# Antibody Fv mutations against a Rhodobacterales thioredoxin-related protein

The target is a thioredoxin-related protein from Rhodobacterales: MLFTRRFLLTALGAATVASGLSVGPAKAQASATQVPKGLVLVMFEQQGCPYCAAWNRDVGPTYSKTKEGQAAPLYRRDIHDPIPSGMKLTSPPQFTPTFVLLEDGTEVGRIQGYPGADFFWALLDGLLKKTKAAPPKA

The starting Fv, numbered sequentially along each chain, is: VH: QVQLVQSGAEVKKPGASVKVSCKASGYNFTRHSIHWVRQAPGQGLEWMGRIFPLDAIIKYAPRLQDRVTMTRDTSTSTVYMELSSLRSEDTAVYYCARRNKDGVDYWGQGTTVTVSS VL: DVVMTQSPLSLPVTLGQPASISCKSSQSLLFPHGINFLNWFQQRPGQSPRRLIYWASNRDSGVPDRFSGSGSGTDFTLKISRVEAEDVGVYYCMQELPEPVTFGQGTRLEIK

Predicted complex (target, then binder):
Amino acid sequence: MLFTRRFLLTALGAATVASGLSVGPAKAQASATQVPKGLVLVMFEQQGCPYCAAWNRDVGPTYSKTKEGQAAPLYRRDIHDPIPSGMKLTSPPQFTPTFVLLEDGTEVGRIQGYPGADFFWALLDGLLKKTKAAPPKA
Amino acid sequence: QVQLVQSGAEVKKPGASVKVSCKASGYNFTRHSIHWVRQAPGQGLEWMGRIFPLDAIIKYAPRLQDRVTMTRDTSTSTVYMELSSLRSEDTAVYYCARRNKDGVDYWGQGTTVTVSS
Amino acid sequence: DVVMTQSPLSLPVTLGQPASISCKSSQSLLFPHGINFLNWFQQRPGQSPRRLIYWASNRDSGVPDRFSGSGSGTDFTLKISRVEAEDVGVYYCMQELPEPVTFGQGTRLEIK
Repeated sequence: MLFTRRFLLTALGAATVASGLSVGPAKAQASATQVPKGLVLVMFEQQGCPYCAAWNRDVGPTYSKTKEGQAAPLYRRDIHDPIPSGMKLTSPPQFTPTFVLLEDGTEVGRIQGYPGADFFWALLDGLLKKTKAAPPKA
Repeated sequence: QVQLVQSGAEVKKPGASVKVSCKASGYNFTRHSIHWVRQAPGQGLEWMGRIFPLDAIIKYAPRLQDRVTMTRDTSTSTVYMELSSLRSEDTAVYYCARRNKDGVDYWGQGTTVTVSS
Repeated sequence: DVVMTQSPLSLPVTLGQPASISCKSSQSLLFPHGINFLNWFQQRPGQSPRRLIYWASNRDSGVPDRFSGSGSGTDFTLKISRVEAEDVGVYYCMQELPEPVTFGQGTRLEIK
């Protein structure tokens, strides 16, 4: 009787597949296509990147609390993931970390690499001054 | 324009402490580290450490880490370097310096600290 | 720690003649994104250091074009194409990454 119900449950894989389909397609679509509106900072990163780890230690814990981070919220992407069609980049990022400032999905500019916080903040200030939503000078 | 204005010259006895201030202006104080570098008479430059004022993350030179303390006051845009247990070899000019995207770019005027018995 | 070695340590130069200062690091200062984190400073007698060159070869604002920097990796050179009287002082190379920050010993330039 258990084997007969296993075969019927296998034949009812359409019902299990229907359940999995309703959950799976919604999650995949949401993560693959969304490019936030407004001003955002996209960090292209990868596993085992020492300079990415340095940014995460130095800047990451504080970024969202700063005027800059509130003006341009951080979004993270693996550098190997496909570029969403709504993300209009000047060129594909070539190494990690690469930070791209987007305004309504279009690249304003980028910060390539992370040798230290002084480098990051100075370049980010320069990029933000190019936008409509530049934070006030502190 | 960027300015770093340091506190005045100090004369100390061995075993005392000295606290040098560095007041910054003309830039976003919390977004740039301040480095401390000293120069003994007739000698080269020695890095003492740095502080990043946003969150007070500090790195000290290993040779000095047991005797040096760095602090900041964001309300006055000022950093402080305190060196304790002074010795005659601590006689030097003490500089603060601002770091930018491309490295240290502006220096204070220097503070002469003389340690004599 | 990165050891920075300058040569020569003393550099007497005839006014109007070229000068060249070498700086060698104990490890590569070339970062993966193509930047050499090596800077050059001038210290005139009784003054604070002044930056001349950043990232090995970029002249800082207000620095005369007779100053140039070159090199990559572990070997770097500062050149002055035509030494002027105001160039008297001590020249330092400085590496800032990794920490601890380290300097060359300094090269004292004098007019002979």

Every structure and binding effect described here is computed, and nothing has been measured.

## Heavy-chain K101F

Predicted binding is weaker with heavy-chain K101F than with the starting design. In CDR-H3, the lysine lies against target F119, A122 and L123. Phenylalanine keeps the contacts with A122 and L123 but loses F119. Although this helical patch is hydrophobic, lysine's flexible hydrocarbon stem may follow its shape better than a rigid ring. The starting design remains the incumbent.

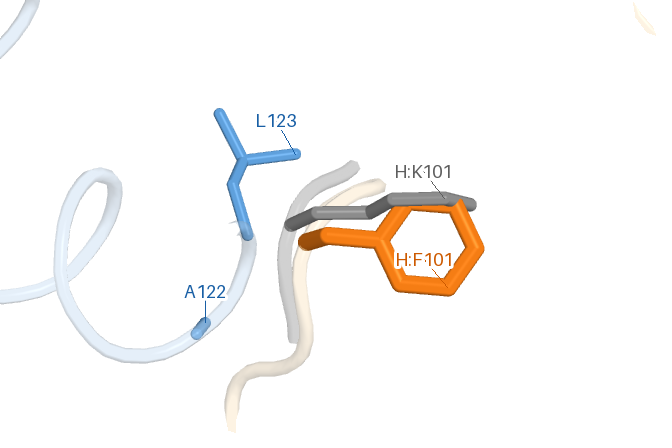
Heavy-chain K101F with target A122 and L123, the old binder laid onto the new pose, with the old side chain gray, the new one orange and target residues blue. These views use one predicted model apiece and draw its polar contacts as dashes; only those that persist from model to model count as bonds in the text.

## Heavy-chain I57S

The modelled interaction gets stronger with heavy-chain I57S, and this candidate becomes the incumbent. The CDR-H2 isoleucine only grazes target D58, and serine makes no lasting contact with the target. Heavy-chain R31 also loses its packing against target T66. These contacts do not explain the gain, though a small polar residue may be an easier neighbor for an aspartate than a bulky hydrophobic one.

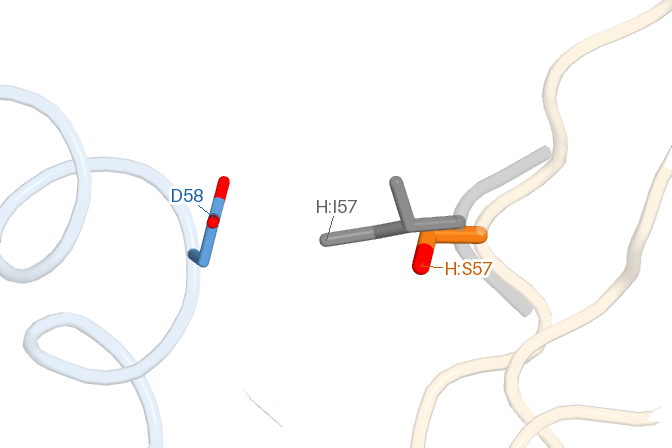
Heavy-chain I57S with target D58.

## Heavy-chain N100R

Heavy-chain N100R makes predicted binding far weaker and is dropped. The asparagine in CDR-H3 brushes target D118 and A122, while arginine brushes only D118. Despite the nearby acid, the new positive charge forms no salt bridge. So small a change in contacts leaves the size of the loss unexplained.

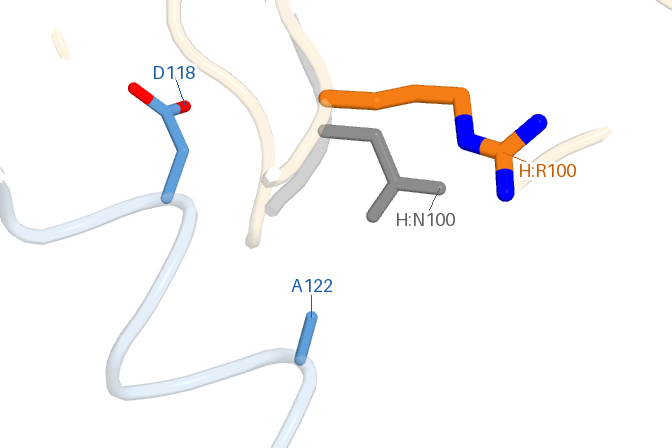
Heavy-chain N100R with target D118 and A122.

## Heavy-chain D55S

With heavy-chain D55S, predicted binding is stronger, so the incumbent now carries heavy-chain D55S+I57S. The CDR-H2 aspartate makes marginal contact with target D58, another acid, whereas serine hydrogen-bonds to that residue's backbone.

Its neighbors join in. Heavy-chain R50 gains a salt bridge with target D58, and heavy-chain S57 now hydrogen-bonds to D58 and rests against it. Elsewhere, heavy-chain K101 loses contact with target L123. Removing a negative charge plausibly lets the loop settle around the target's acid, so the benefit may extend well beyond the mutated side chain.

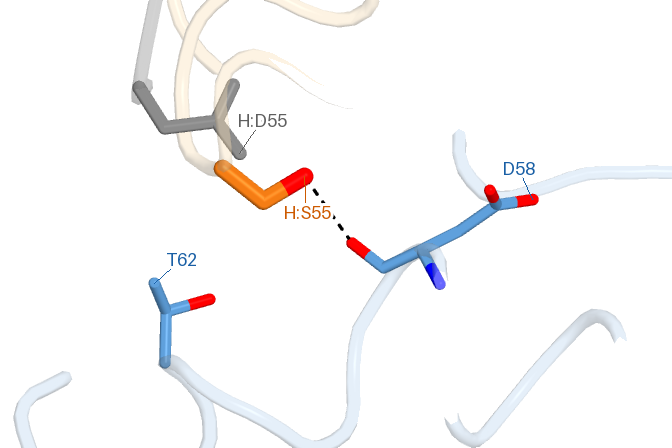
Heavy-chain D55S with target D58 and T62.

## Heavy-chain R31K

The modelled interaction gets weaker with heavy-chain R31K, and arginine stays. This CDR-H1 arginine forms a salt bridge with target E68 and leans on target W121. Lysine does the same and also pairs with target D125. In addition, heavy-chain F52 meets target D118, and light-chain H33 hydrogen-bonds to the backbone of target Q112.

The added contacts would suggest the opposite result. One possibility is that arginine's flat guanidinium group suits a site made of an acid and an aromatic ring better than lysine's compact amine.

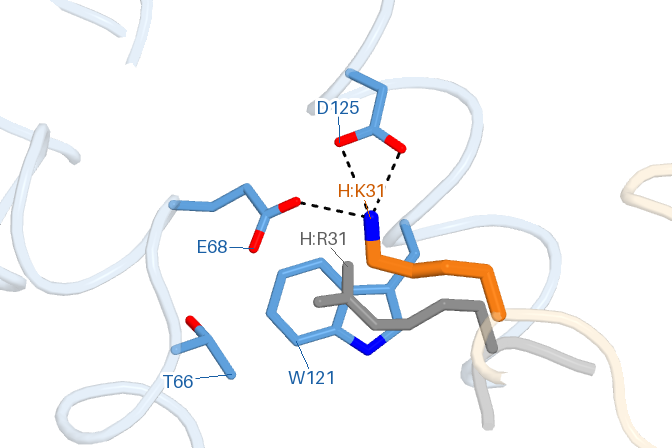
Heavy-chain R31K with target E68, W121 and D125.

## Heavy-chain S57E

Heavy-chain S57E gives weaker predicted binding than the incumbent and is set aside. Where serine hydrogen-bonds to target D58, glutamate puts a like charge beside it. Heavy-chain R50 and S55 lose their bonds to D58, and heavy-chain R99 loses its hydrogen bond to the backbone of target P115, although heavy-chain F52 gains contact with target D118. Repulsion probably unsettles CDR-H2, which agrees with the benefit of removing the acid at heavy-chain position 55.

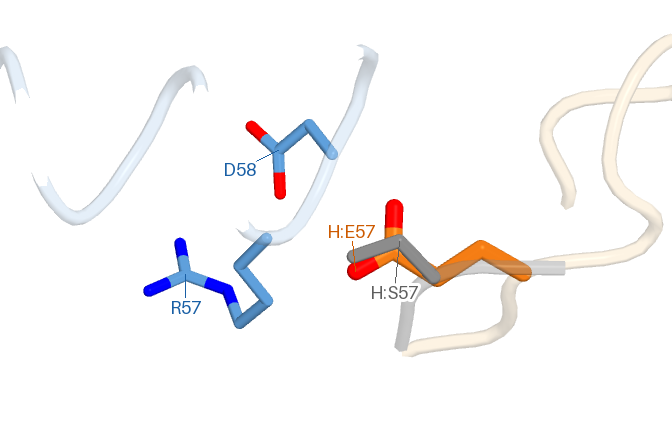
Heavy-chain S57E with target R57 and D58.

## Light-chain F31L

For light-chain F31L, predicted binding is weaker, leaving the incumbent in place. The CDR-L1 phenylalanine spreads across target Y51, G113, Y114 and P115, but leucine reaches only P115. Heavy-chain R50, S55 and S57 also lose their polar bonds to target D58, while heavy-chain F52 picks up target D118. Hydrophobicity alone seems insufficient here, as a broad ring covers surface that leucine cannot.

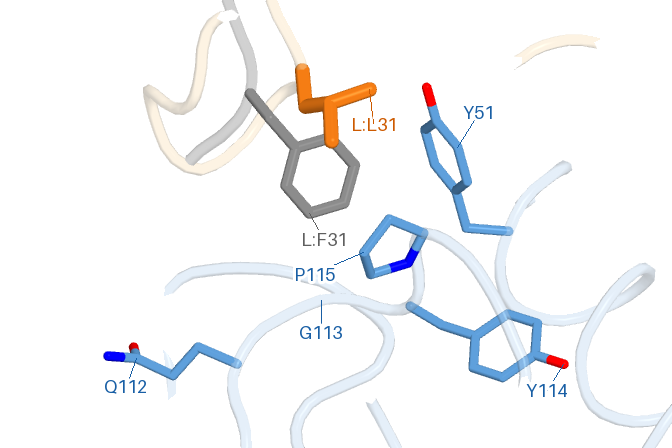
Light-chain F31L with target Y51, G113, Y114 and P115.

## Light-chain F31W

Light-chain F31W leaves the modelled interaction about the same, so phenylalanine is retained. Tryptophan covers target Y51, G113, Y114 and P115, just as phenylalanine does. Together with the leucine result, this suggests that the patch favors an aromatic face but has little use for a larger one.

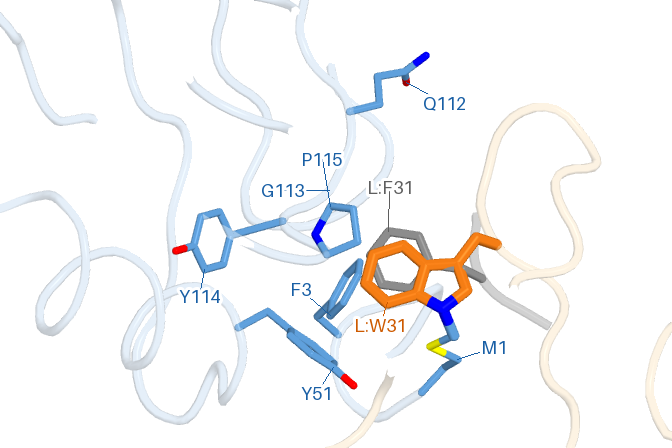
Light-chain F31W with target Y51, G113, Y114 and P115.

## Heavy-chain L54I

The modelled interaction gets much weaker with heavy-chain L54I, and the candidate is discarded. Leucine in CDR-H2 rests on target W121, and isoleucine touches target T66 as well. Heavy-chain K101 regains target L123, and light-chain P32 meets target Y51.

However, heavy-chain R50, S55 and S57 all lose their polar bonds to target D58. Isoleucine branches closer to the backbone than leucine, which may shift the loop enough to break that network. A swap that preserves size and hydrophobicity can still be costly.

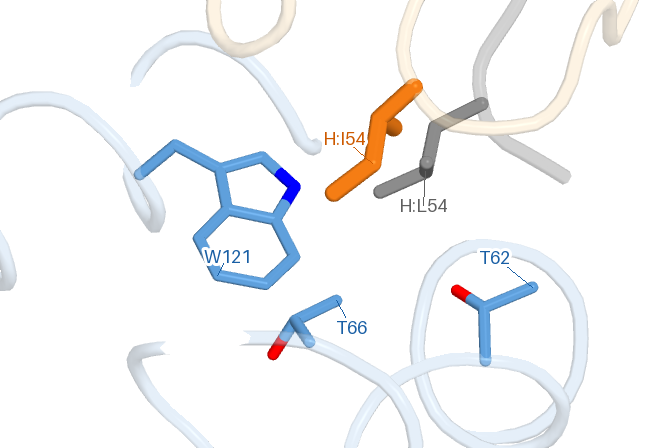
Heavy-chain L54I with target T62, T66 and W121.

## Light-chain L97V

Predicted binding is stronger with light-chain L97V, which joins heavy-chain D55S+I57S in the incumbent. At this CDR-L3 position, leucine and valine both sit against target Y51 and P115.

The differences appear in other loops. Light-chain P32 gains contact with target Q112, light-chain H33 hydrogen-bonds to that residue's backbone, and light-chain W55 in CDR-L2 meets target F119. The shorter side chain may let the light chain seat more closely while keeping its own hydrophobic contacts.

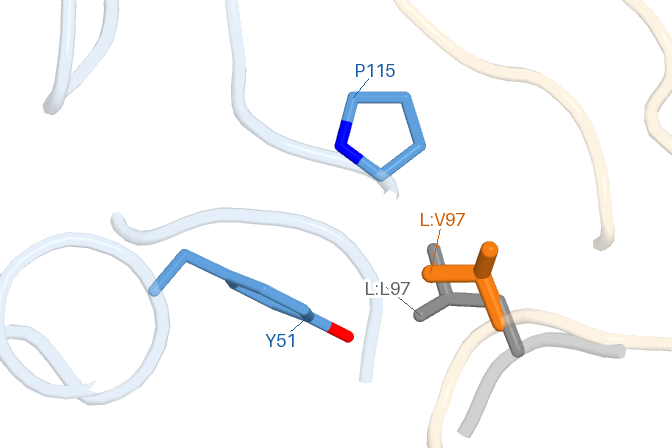
Light-chain L97V with target Y51 and P115.

## Light-chain H33L

With light-chain H33L, predicted binding is essentially unchanged, and the incumbent stands. The CDR-L1 histidine lies against target Q112 and hydrogen-bonds to its backbone. Leucine's side chain cannot make that bond and only skims Q112. The bond apparently contributes little overall, perhaps because water can satisfy the same backbone group.

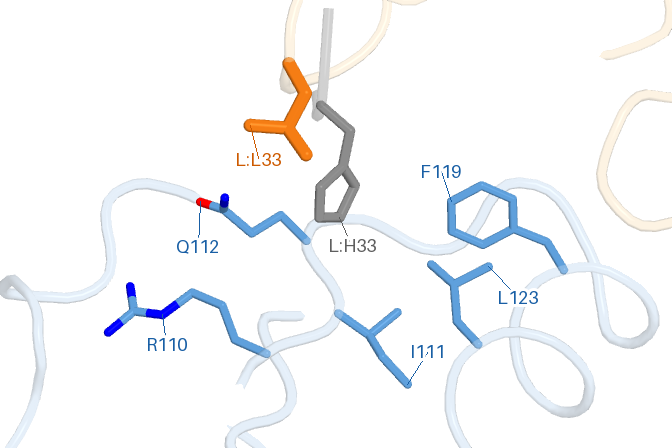
Light-chain H33L with target R110, I111 and Q112.

## Heavy-chain R31H

Heavy-chain R31H makes the modelled interaction weaker and is not carried forward. Histidine still touches target W121, but a hydrogen bond replaces the salt bridge to target E68. Heavy-chain S57 also loses its hold on target D58. Heavy-chain F52, L54 and S55 gain packing against target D118, T66 and T62, respectively, without making up the difference.

Histidine is shorter than arginine and mostly neutral. Since lysine also falls short, the site seems to favor arginine's shape as well as its charge.

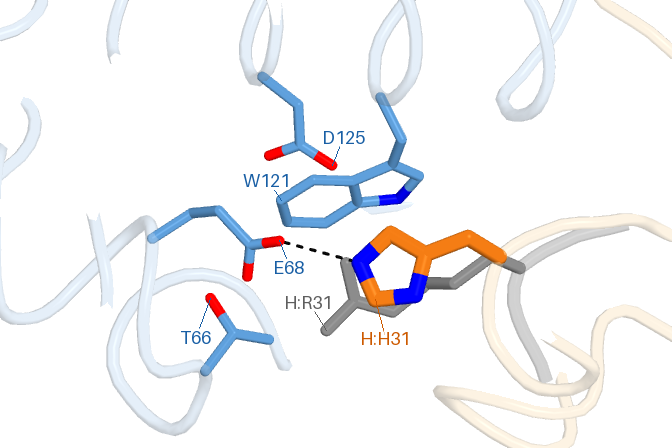
Heavy-chain R31H with target T66, E68 and W121.

## Light-chain H33G

The modelled interaction holds roughly steady with light-chain H33G, so histidine stays. Removing the side chain gives up the hydrogen bond to the backbone of target Q112 and leaves only a glancing contact there. With histidine, leucine and glycine all faring alike, this side chain appears to carry little of the interface.

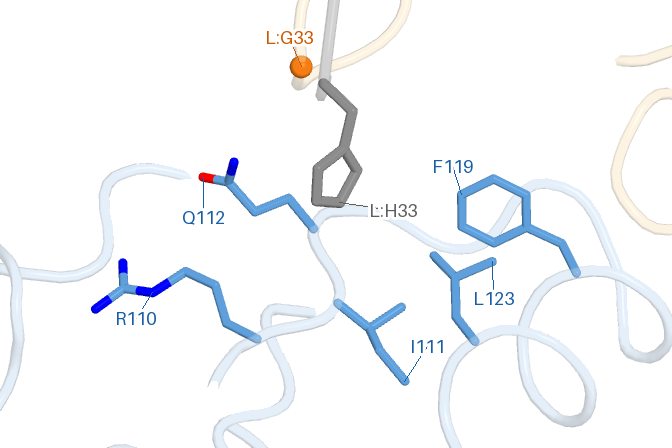
Light-chain H33G with target R110, I111 and Q112.

## Heavy-chain S57M

Predicted binding is far weaker for heavy-chain S57M, and serine is kept. Methionine lies against target R57 in place of serine's hydrogen bond and packing with target D58. Heavy-chain S55 loses its bond to the D58 backbone, and light-chain P32 loses target Q112. New contacts from heavy-chain F52 to target D118 and heavy-chain K101 to target L123 do not compensate.

Isoleucine, glutamate and methionine all trail serine here, which points to a preference for a small, neutral, polar side chain.

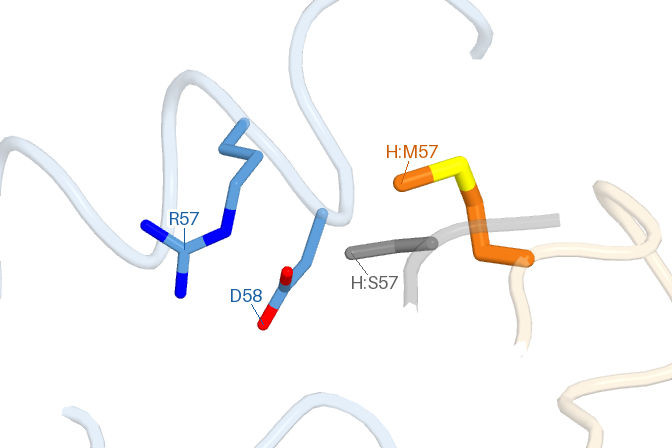
Heavy-chain S57M with target R57 and D58.

## Light-chain S28G

Light-chain S28G makes no appreciable difference to predicted binding, and the incumbent is unchanged. Neither serine nor glycine at this CDR-L1 position has a persistent contact with the target, so there is probably little to gain or lose.

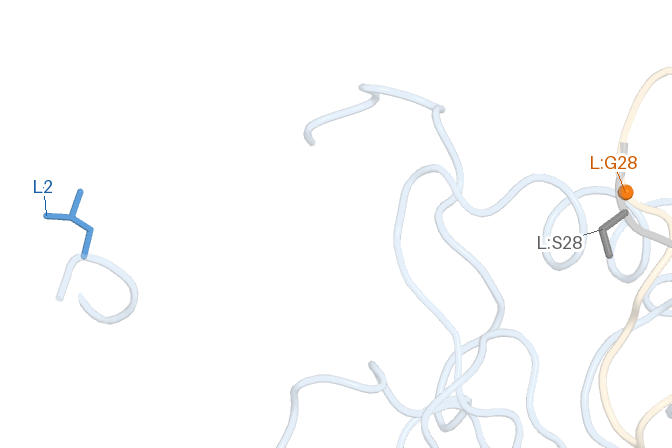
Light-chain S28G with target L2.

## Light-chain P98F

With light-chain P98F, the modelled interaction gets much weaker, so proline remains. Either residue at this CDR-L3 position makes only faint contact with target Y51.

Farther away, heavy-chain R50 loses its salt bridge to target D58, heavy-chain S57 loses its packing there, and light-chain W55 parts from target F119. Heavy-chain F52 and K101 gain contact with target D118 and L123, respectively. Proline restricts the backbone, so it may matter by holding a loop shape that positions both chains.

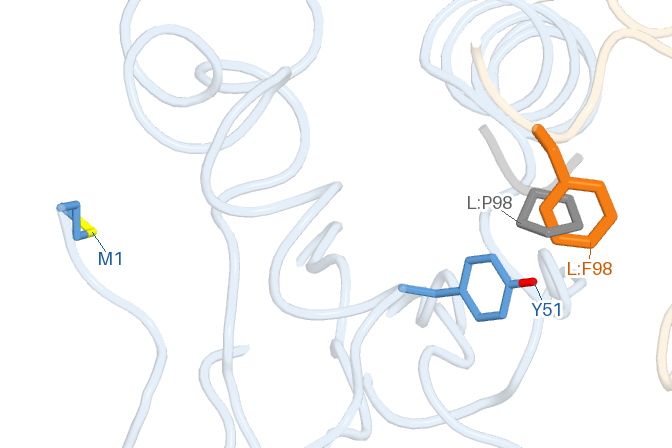
Light-chain P98F with target M1 and Y51.

## Heavy-chain D55S+I57S with light-chain L97V

The best design overall carries heavy-chain D55S+I57S and light-chain L97V. Its predicted binding is far stronger than that of the starting design, and its interface is modelled with confidence.

Its sequence is: VH: QVQLVQSGAEVKKPGASVKVSCKASGYNFTRHSIHWVRQAPGQGLEWMGRIFPLSASIKYAPRLQDRVTMTRDTSTSTVYMELSSLRSEDTAVYYCARRNKDGVDYWGQGTTVTVSS VL: DVVMTQSPLSLPVTLGQPASISCKSSQSLLFPHGINFLNWFQQRPGQSPRRLIYWASNRDSGVPDRFSGSGSGTDFTLKISRVEAEDVGVYYCMQEVPEPVTFGQGTRLEIK

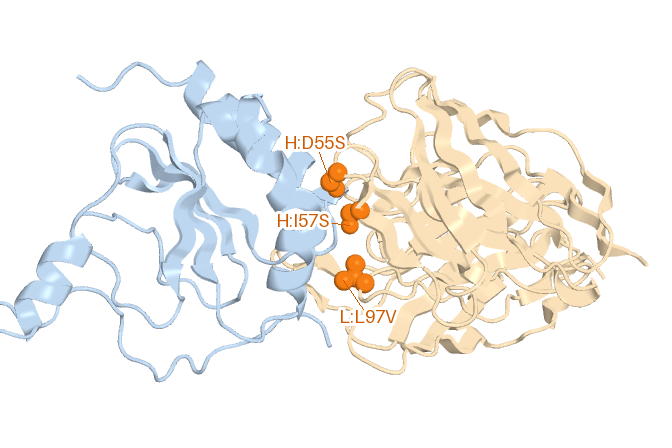
The whole final complex, with the target pale blue, the binder pale orange and the side chains that differ from the start as orange spheres.

## What the predictions favor against this target

Around target D58, the predictions favor small, neutral hydrogen-bonding residues at heavy-chain positions 55 and 57, with heavy-chain R50 supplying the opposite charge. At target E68, they favor arginine at heavy-chain position 31 over lysine or histidine.

The target helix from A117 to L123 takes much of the packing. Heavy-chain R31, F52 and L54 gather on target W121, while heavy-chain K101 and light-chain I35 and W55 meet target F119. Heavy-chain S33 and R99 provide polar bonds to target D118, though no candidate tests them.

Near target Y51 and P115, valine is favored over leucine at light-chain position 97. An aromatic ring is preferred at light-chain position 31, although that comparison precedes L97V and the ring is not among the final model's main contacts. Light-chain positions 28 and 33 tolerate the substitutions tried.

On the heavy chain, the predictions argue against acids at 55 or 57, bulky hydrophobic residues at 57, isoleucine at 54, arginine at 100 and phenylalanine at 101. On the light chain, they disfavor replacing P98 with phenylalanine. Several candidates with weaker predicted binding gain packing elsewhere while losing bonds to target D58, so the models favor keeping that polar network intact.